The target is a toxin from Betaproteobacteria, or possibly one domain of it.

Target sequence: MSRVRLRPQAELDILEIWTYIAEDNFAAADRWVDALNDSFALWATQPALGRPRDEVDAGLRSLAFGRYVVFYETLADGIDVIRVLHGSRDVDQAFNR

Starting minibinder sequence: SPRVLTKTARLFARIDIILAALKTAKGKDYERYEREIDEAFEQIQKDNPERLAEYKAELARRQ

Modelled complex:
């Protein structure tokens, strides 16, 4: 089976987004994170799907998820989710570049 | 593969949000929030009683 791994900072990113949505609507926040989990599972079956982002970090890839961008690296058997950032965020600052 | 933000983690996060809202809630909003927090705790007790016990112990230490 394809594997989804999450870095601790990615888990915190997701909690922050969930909380932001949940302050308005708990059901919407839960739907958002459930859809994100489903996307992770799908992407893990095709790890090369995302755009290469070697200009940020060697081996990094990204995929859009609504207003957010998911940054991940490939694993032999799936994906390793590094960060989940709002699309308006400065990527260089988020990765200390 | 593990899913991020388990049901129990979301219930605890919901409780934290509702506790903050209760500080300024009045009337029907207050009654609704009390009911929602009771329901969240009941669900955690059903789903993961060990995690609820840990949470209560942590709260006691914050005093």
């Amino acid at each position: 089976m394809s594997r989804v791994r999450l870095r601790p900072q990615a888990e915190l990113d997701i909690l922050e987004i969930w909380t932001y949505i949940a302050e308005d609507n708990f059901a919407a926040a839960d739907r958002w994170v459930d859809a994100l989990n489903d996307s992770f599972a799908l992407w893990a079956t095709q790890p090369a799907l995302g755009r290469p982002r070697d200009e940020v970090d060697a081996g990094l890839r990204s995929l859009a998820f609504g207003r957010y961008v998911v940054f991940y690296e490939t694993l032999a058997d799936g994906i390793d989710v590094i960060r989940v950032l709002h699309g308006s965020r400065d990527v260089d600052q988020a990765f200390n570049r | 593969s593990p899913r991020v933000l388990t049901k129990t983690a979301r219930l605890f996060a919901r409780i934290d949000i509702i506790l903050a809202a209760l500080k300024t809630a009045k009337g029907k909003d207050y009654e609704r929030y009390e009911r929602e927090i009771d329901e969240a705790f009941e669900q955690i007790q059903k789903d993961n009683p060990e995690r609820l016990a840990e949470y209560k112990a942590e709260l006691a230490r914050r005093q």

All structures and outcomes described here are computed predictions, and none has been measured experimentally.

Trial 1 applies S1M and R14K to the starting binder, whose Ser1 touches target Val4 and hydrogen-bonds to its backbone, and whose Arg14 lies against target Phe26. Against the target, the pair is predicted to make for a worse binder and is dropped. Lys14 still meets Phe26, but Met1 finds no stable partner, and binder Arg3 loses its salt bridge to target Asp38. Either edit could be responsible.

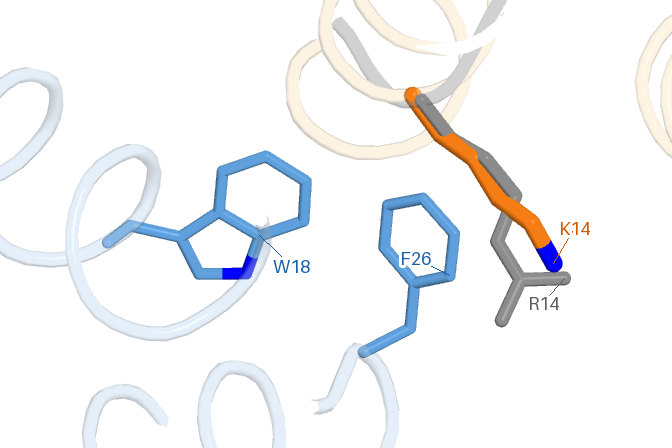
R14K beside target Trp18 and Phe26, with the old side chain in gray, the new one in orange and target residues in blue. In every panel, a dashed line is a polar contact in that particular model; the discussion ignores those that don't recur across predictions.

Trial 2 makes A21R in the binder's first helix, where Ala21 has no lasting contact with the target. Modelled in the complex, this variant is seemingly a stronger binder, and it becomes the best design so far. Arg21 hydrogen-bonds to the backbone of target Glu23. Its longer reach probably explains the gain, even though binder Leu5 and Ile17 slip off target Ile14 and Trp18, respectively.

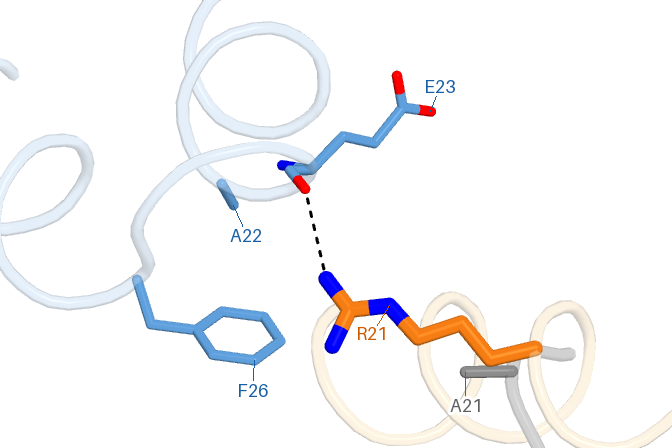
A21R with target Ala22, Glu23 and Phe26.

Trial 3 combines L5I, R10K and A13Q. Binder Leu5 nestles among target Leu15, Trp18 and Val33; Arg10 lies across target Trp18 and Val33 and forms salt bridges with Asp30 and Asp34; and binder Ala13 also touches Trp18. The binder bearing these edits is predicted to stick far worse than the best design so far. Ile5 adds target Ile14 and Gln13 adds target Leu15, but Lys10 gives up Val33 and Asp34, and the binder's N-terminal loop loses polar contacts. Lysine may be unable to span the aspartates as arginine does, although its effect is not isolated.

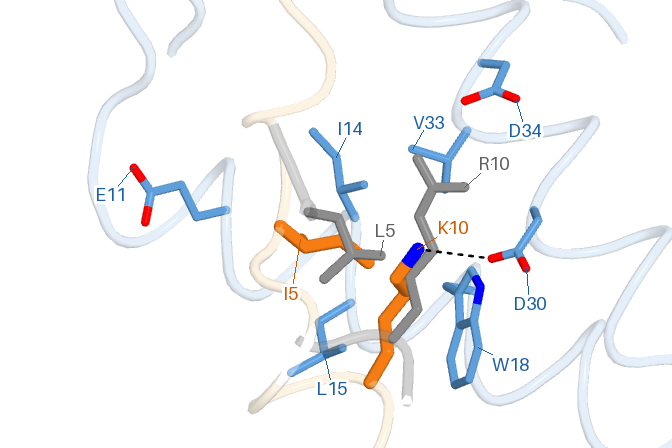
L5I and R10K with target Glu11, Ile14, Leu15, Trp18, Asp30, Val33 and Asp34.

Trial 4 tests R14M, replacing the first-helix arginine that rests on target Phe26. In silico, the edit should lower affinity sharply. Met14 retains that contact, while binder Ser1 loses its hydrogen bond and Arg3 leaves target Asn37 and Asp38. The contacts at position 14 itself do not explain the loss.

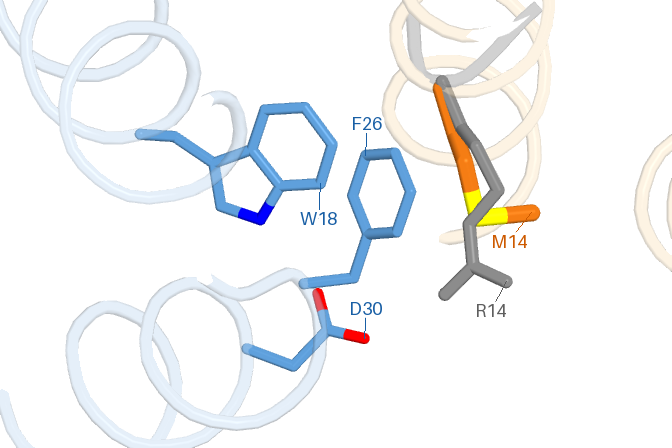
R14M with target Trp18, Phe26 and Asp30.

Trial 5 makes R10N, at the arginine that engages target Trp18, Val33, Asp30 and Asp34. Against the target, this is expected to give a much worse binder. Asn10 holds only Trp18, and the binder's loop also sheds contacts. A short, neutral side chain apparently cannot replace one that both covers a hydrophobic surface and carries positive charge to the aspartates.

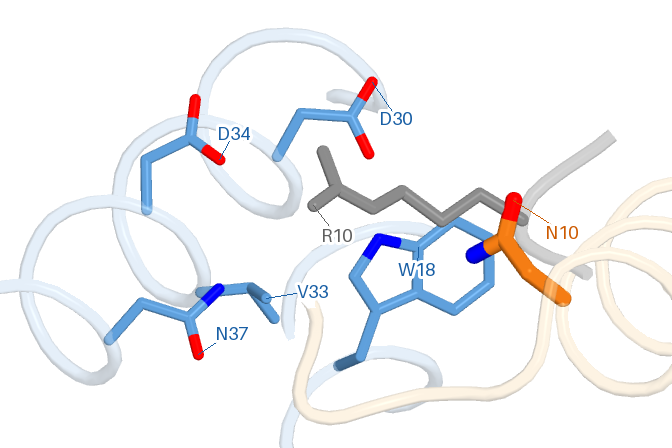
R10N with target Trp18, Asp30, Val33, Asp34 and Asn37.

Trial 6 pairs A13G with A20E in the first helix, where Ala13 touches target Trp18 and Ala20 has no steady partner. The modelled variant seems about equally good as a binder and is not carried forward. Gly13 only grazes Trp18 and Glu20 stays free, while binder Ile17 gains target Glu23 and binder Val4 loses target Glu11. The alanine methyl may contribute little, or these changes may offset one another.

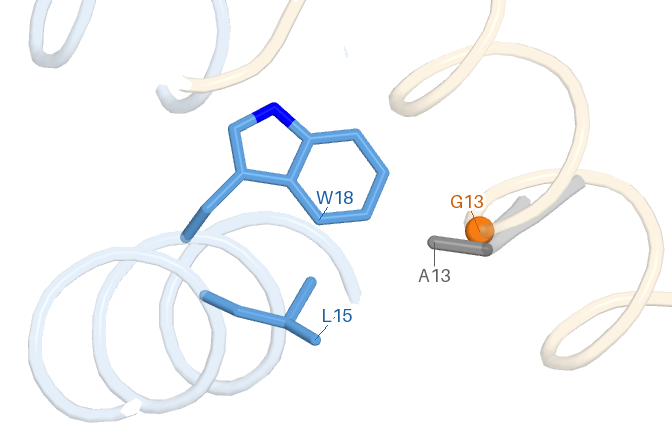
A13G with target Leu15 and Trp18.

Trial 7 makes R14L, again at the arginine lying on target Phe26. The binder bearing it is predicted to hold on far less well than the best design so far. Leu14 still touches Phe26, but binder Ile18 no longer does, and Arg10 leaves target Val33. Together with R14M, this suggests that hydrophobic contact alone is insufficient here. Arginine's charge may suit the nearby target Asp30, though no salt bridge from position 14 is seen.

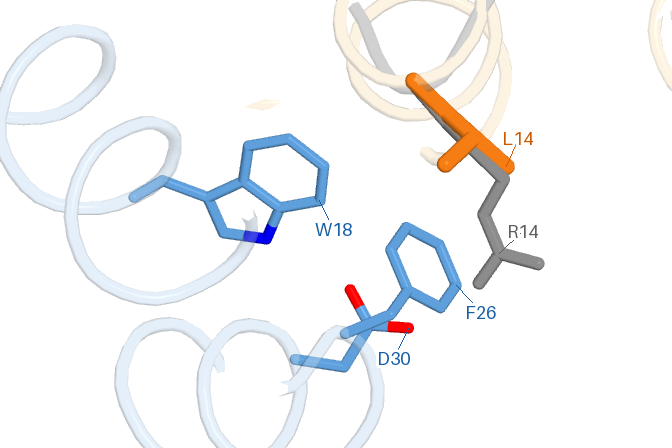
R14L with target Trp18, Phe26 and Asp30.

Trial 8 combines V4F, R10Q and I18L. Binder Val4 fits against target Leu6, Glu11 and Ile14, with a backbone hydrogen bond to Asn37; Arg10 bridges the target aspartates, and Ile18 meets target Phe26. In silico, these edits should greatly reduce affinity. Phe4 lies instead on target Val4, Leu6 and Asn37 without the hydrogen bond, Gln10 keeps only Trp18, and Leu18 stays on Phe26. The missing salt bridges probably matter, as with R10N, but the bulkier loop residue may contribute too.

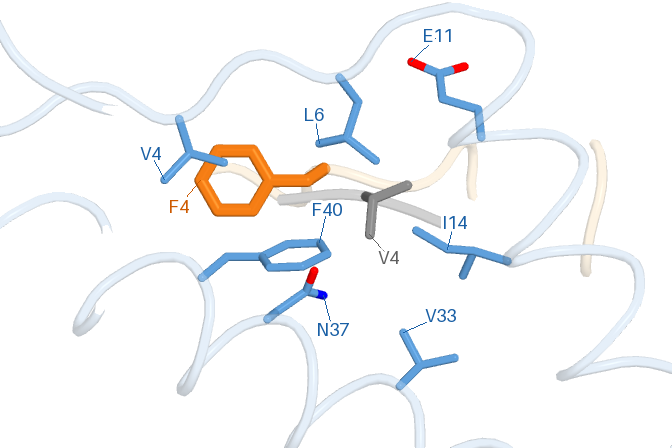
V4F with target Val4, Leu6, Glu11, Ile14, Val33, Asn37 and Phe40.

Trial 9 introduces R3F and Y30R. In the binder's loop, Arg3 touches target Asn37 and pairs with Asp38, whereas Tyr30 in the second helix makes no regular target contact. Against the target, the edits are predicted to make for a better binder, and both join A21R in the best design so far. Phe3 settles against target Val4, Asn37, Phe40 and Ala41 and forms a backbone hydrogen bond to Asn37. Covering this largely nonpolar patch plausibly outweighs losing the salt bridge and Ser1's hydrogen bond, though Y30R may play a part.

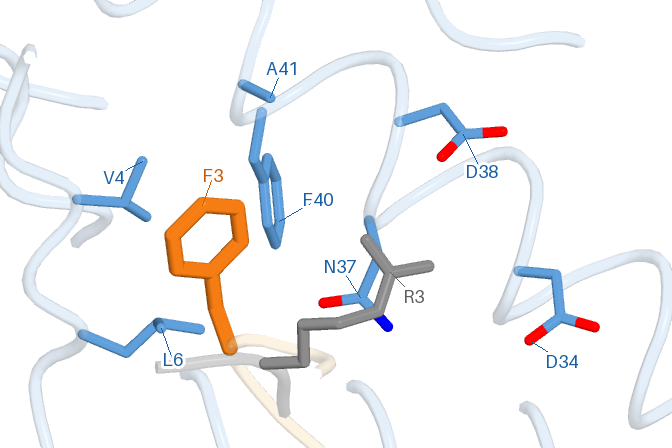
R3F with target Val4, Leu6, Asp34, Asn37, Asp38, Phe40 and Ala41.

Trial 10 applies F3R and V4F, changing the ring on that patch and the valine beside target Leu6, Glu11 and Ile14. Modelled with the target, the variant is seemingly a far weaker binder. Arg3 merely brushes Asn37. Phe4 reaches target Leu6, Ile14, Leu36, Asn37 and Phe40, but neither position keeps its backbone hydrogen bond. An aromatic ring at position 4 thus appears to be no substitute for one at position 3.

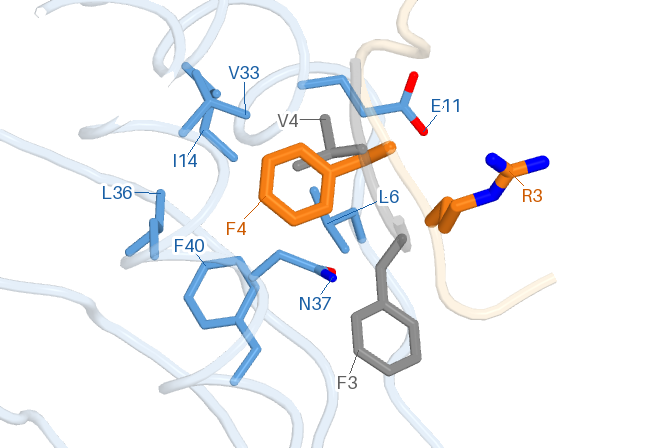
V4F and F3R with target Leu6, Glu11, Ile14, Val33, Leu36, Asn37 and Phe40.

Trial 11 combines F3R, V4R and A40L. Binder Phe3 and Val4 cover nonpolar surface and hydrogen-bond to target Asn37, while Ala40 in the second helix is outside the interface. The resulting binder is expected to stick far worse than the best design so far. The pose shifts, Arg3 scarcely reaches Asn37, and Arg4 and Leu40 have no stable partners. Binder Leu5 also leaves target Leu15, Trp18 and Val33, suggesting that the charged side chains unseat the loop.

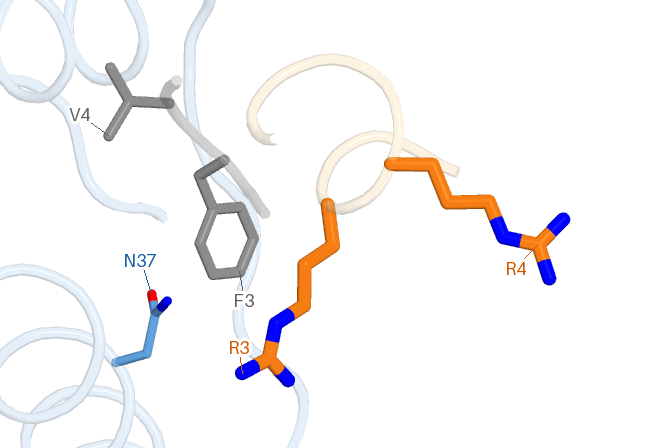
F3R and V4R with target Asn37, the old binder superimposed on the new pose.

Trial 12 puts F3R and V4R, at those same loop contacts, together with E39K, at a second-helix glutamate that does not engage the target. In silico, the set should lower affinity steeply. None of the new residues makes a lasting contact, the binder moves, and Leu5 loses the same partners. The shared loop edits are the likeliest cause in both trials.

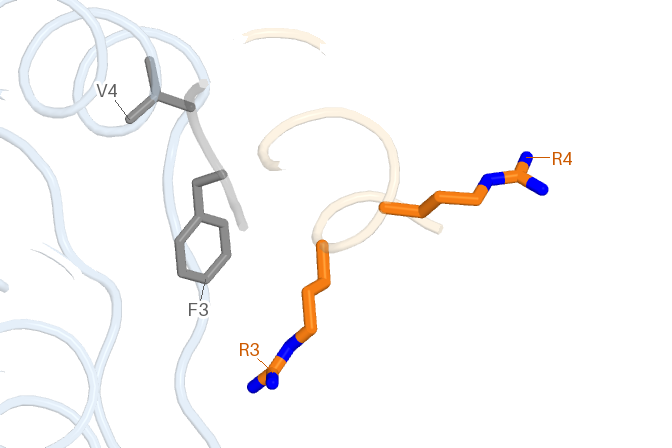
F3R and V4R, with the old binder superimposed on the new pose and no target residue near enough to draw.

Trial 13 makes F3Y, R14K and R21V. Binder Phe3 occupies the patch around target Phe40, Arg14 rests on target Phe26, and Arg21 bonds to the backbone of target Glu23. Against the target, the combination is predicted to yield a far worse binder. Tyr3 retains only target Asn37, Lys14 stays on Phe26, and Val21 loses the hydrogen bond. The tyrosine hydroxyl may fit the nonpolar patch poorly, and valine is probably too short, but their effects cannot be separated from that of R14K.

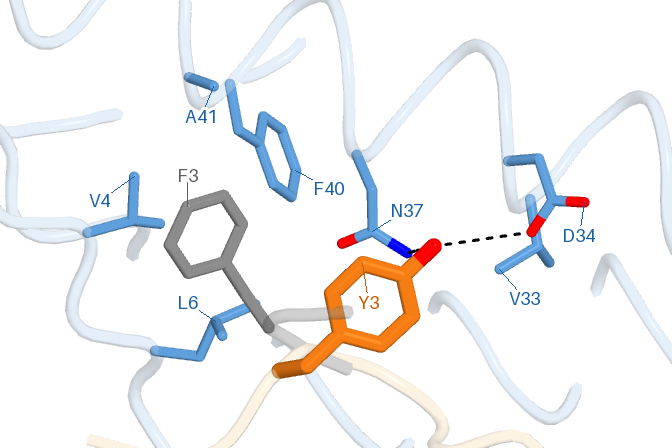
F3Y with target Val4, Leu6, Val33, Asp34, Asn37, Phe40 and Ala41.

Trial 14 introduces A9E, F12I and A20E at first-helix positions with no steady target contacts. The variant, modelled in the complex, is seemingly a stronger binder and becomes the best design so far. The new residues do not engage the target either, so contacts leave the gain unexplained. An effect on the binder's own helix or surface charge is possible.

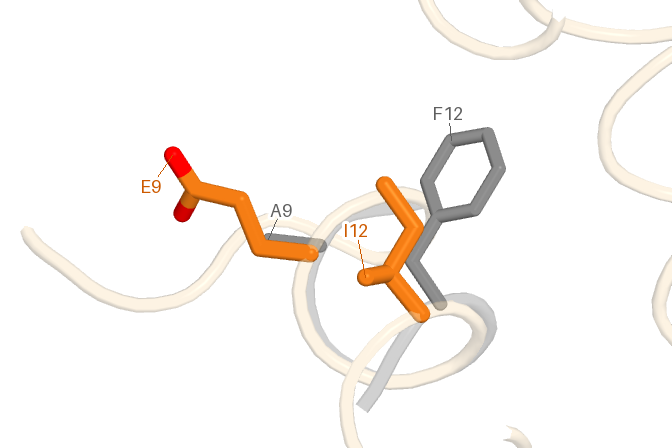
A9E and F12I, with no target residue near enough to draw.

Trial 15 tests L5I alone, where Leu5 now contacts target Ile14, Leu15, Trp18 and Val33. The binder bearing this edit is predicted to stick much less well than the best design so far. Ile5 loses Ile14, and binder Phe3 loses target Val4, Phe40 and its hydrogen bond, although binder Val4 gains packing against Asn37 and Phe40. Branching nearer the backbone probably alters how the whole loop sits.

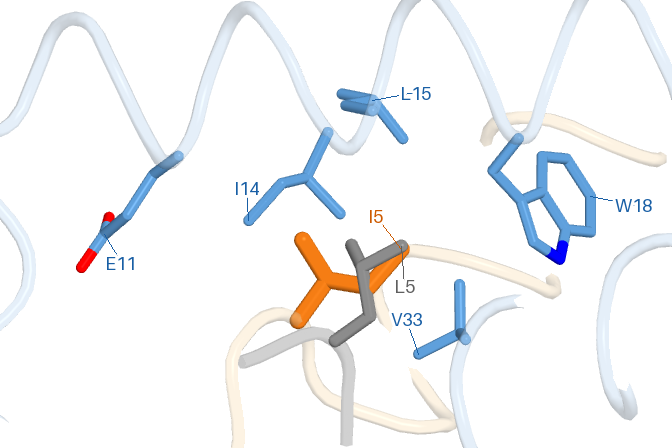
L5I with target Glu11, Ile14, Leu15, Trp18 and Val33.

Trial 16 pairs P2L with V4R. Binder Pro2 skims target Asn37, while Val4 hydrogen-bonds to it and fits against target Leu6, Glu11 and Ile14. In silico, the pair should weaken affinity greatly. Leu2 just grazes Glu11, Arg4 has no stable contact, and binder Phe3 loses its hydrogen bond and part of its patch. As in the other V4R variants, a long, charged side chain seems ill suited here, though it is never tested alone.

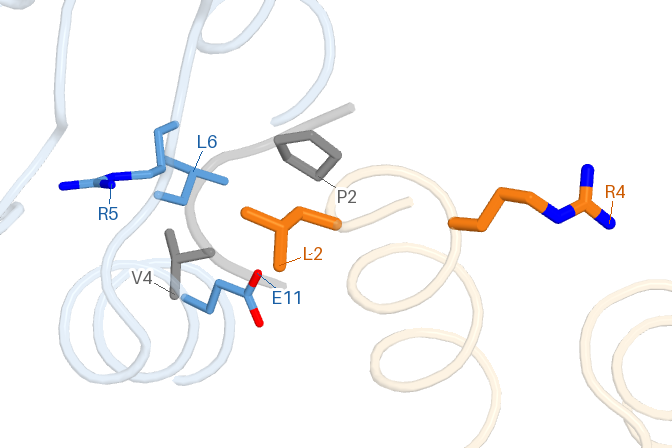
V4R and P2L with target Arg5, Leu6 and Glu11, the old binder superimposed on the new pose.

The best design overall is that of trial 14, carrying R3F, A9E, F12I, A20E, A21R and Y30R. It is predicted to bind far better than the start, and its interface is modelled with confidence.

Final sequence: SPFVLTKTERLIARIDIILERLKTAKGKDRERYEREIDEAFEQIQKDNPERLAEYKAELARRQ

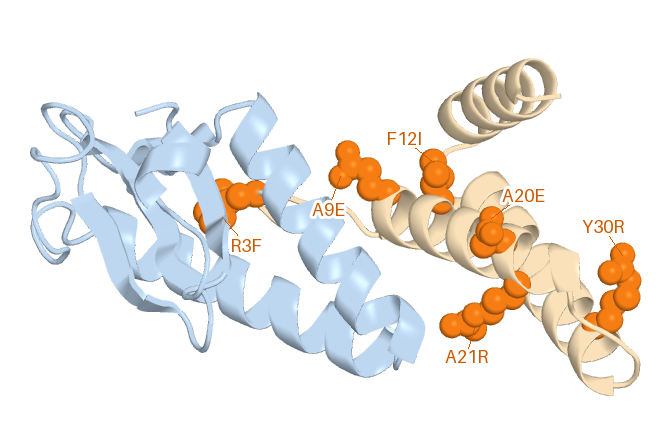
The final complex, with the target in pale blue, the binder in pale orange and side chains that differ from the start as orange spheres.

For this target, the predictions favor a hydrophobic binder loop of Phe3, Val4 and Leu5, with backbone hydrogen bonds to target Asn37. Phenylalanine covers the patch around target Phe40, compact valine fits beside target Leu6 and Ile14, and leucine reaches target Leu15, Trp18 and Val33. Along the binder's first helix, they favor Arg10 for target Asp30 and Asp34, Arg14 alongside Ile17 and Ile18 around target Phe26, and Arg21 for the backbone of target Glu23. They argue most directly against isoleucine at binder position 5, a short neutral residue at 10 and a purely hydrophobic one at 14. Combined edits also disfavor arginine or tyrosine at position 3, and arginine or phenylalanine at position 4.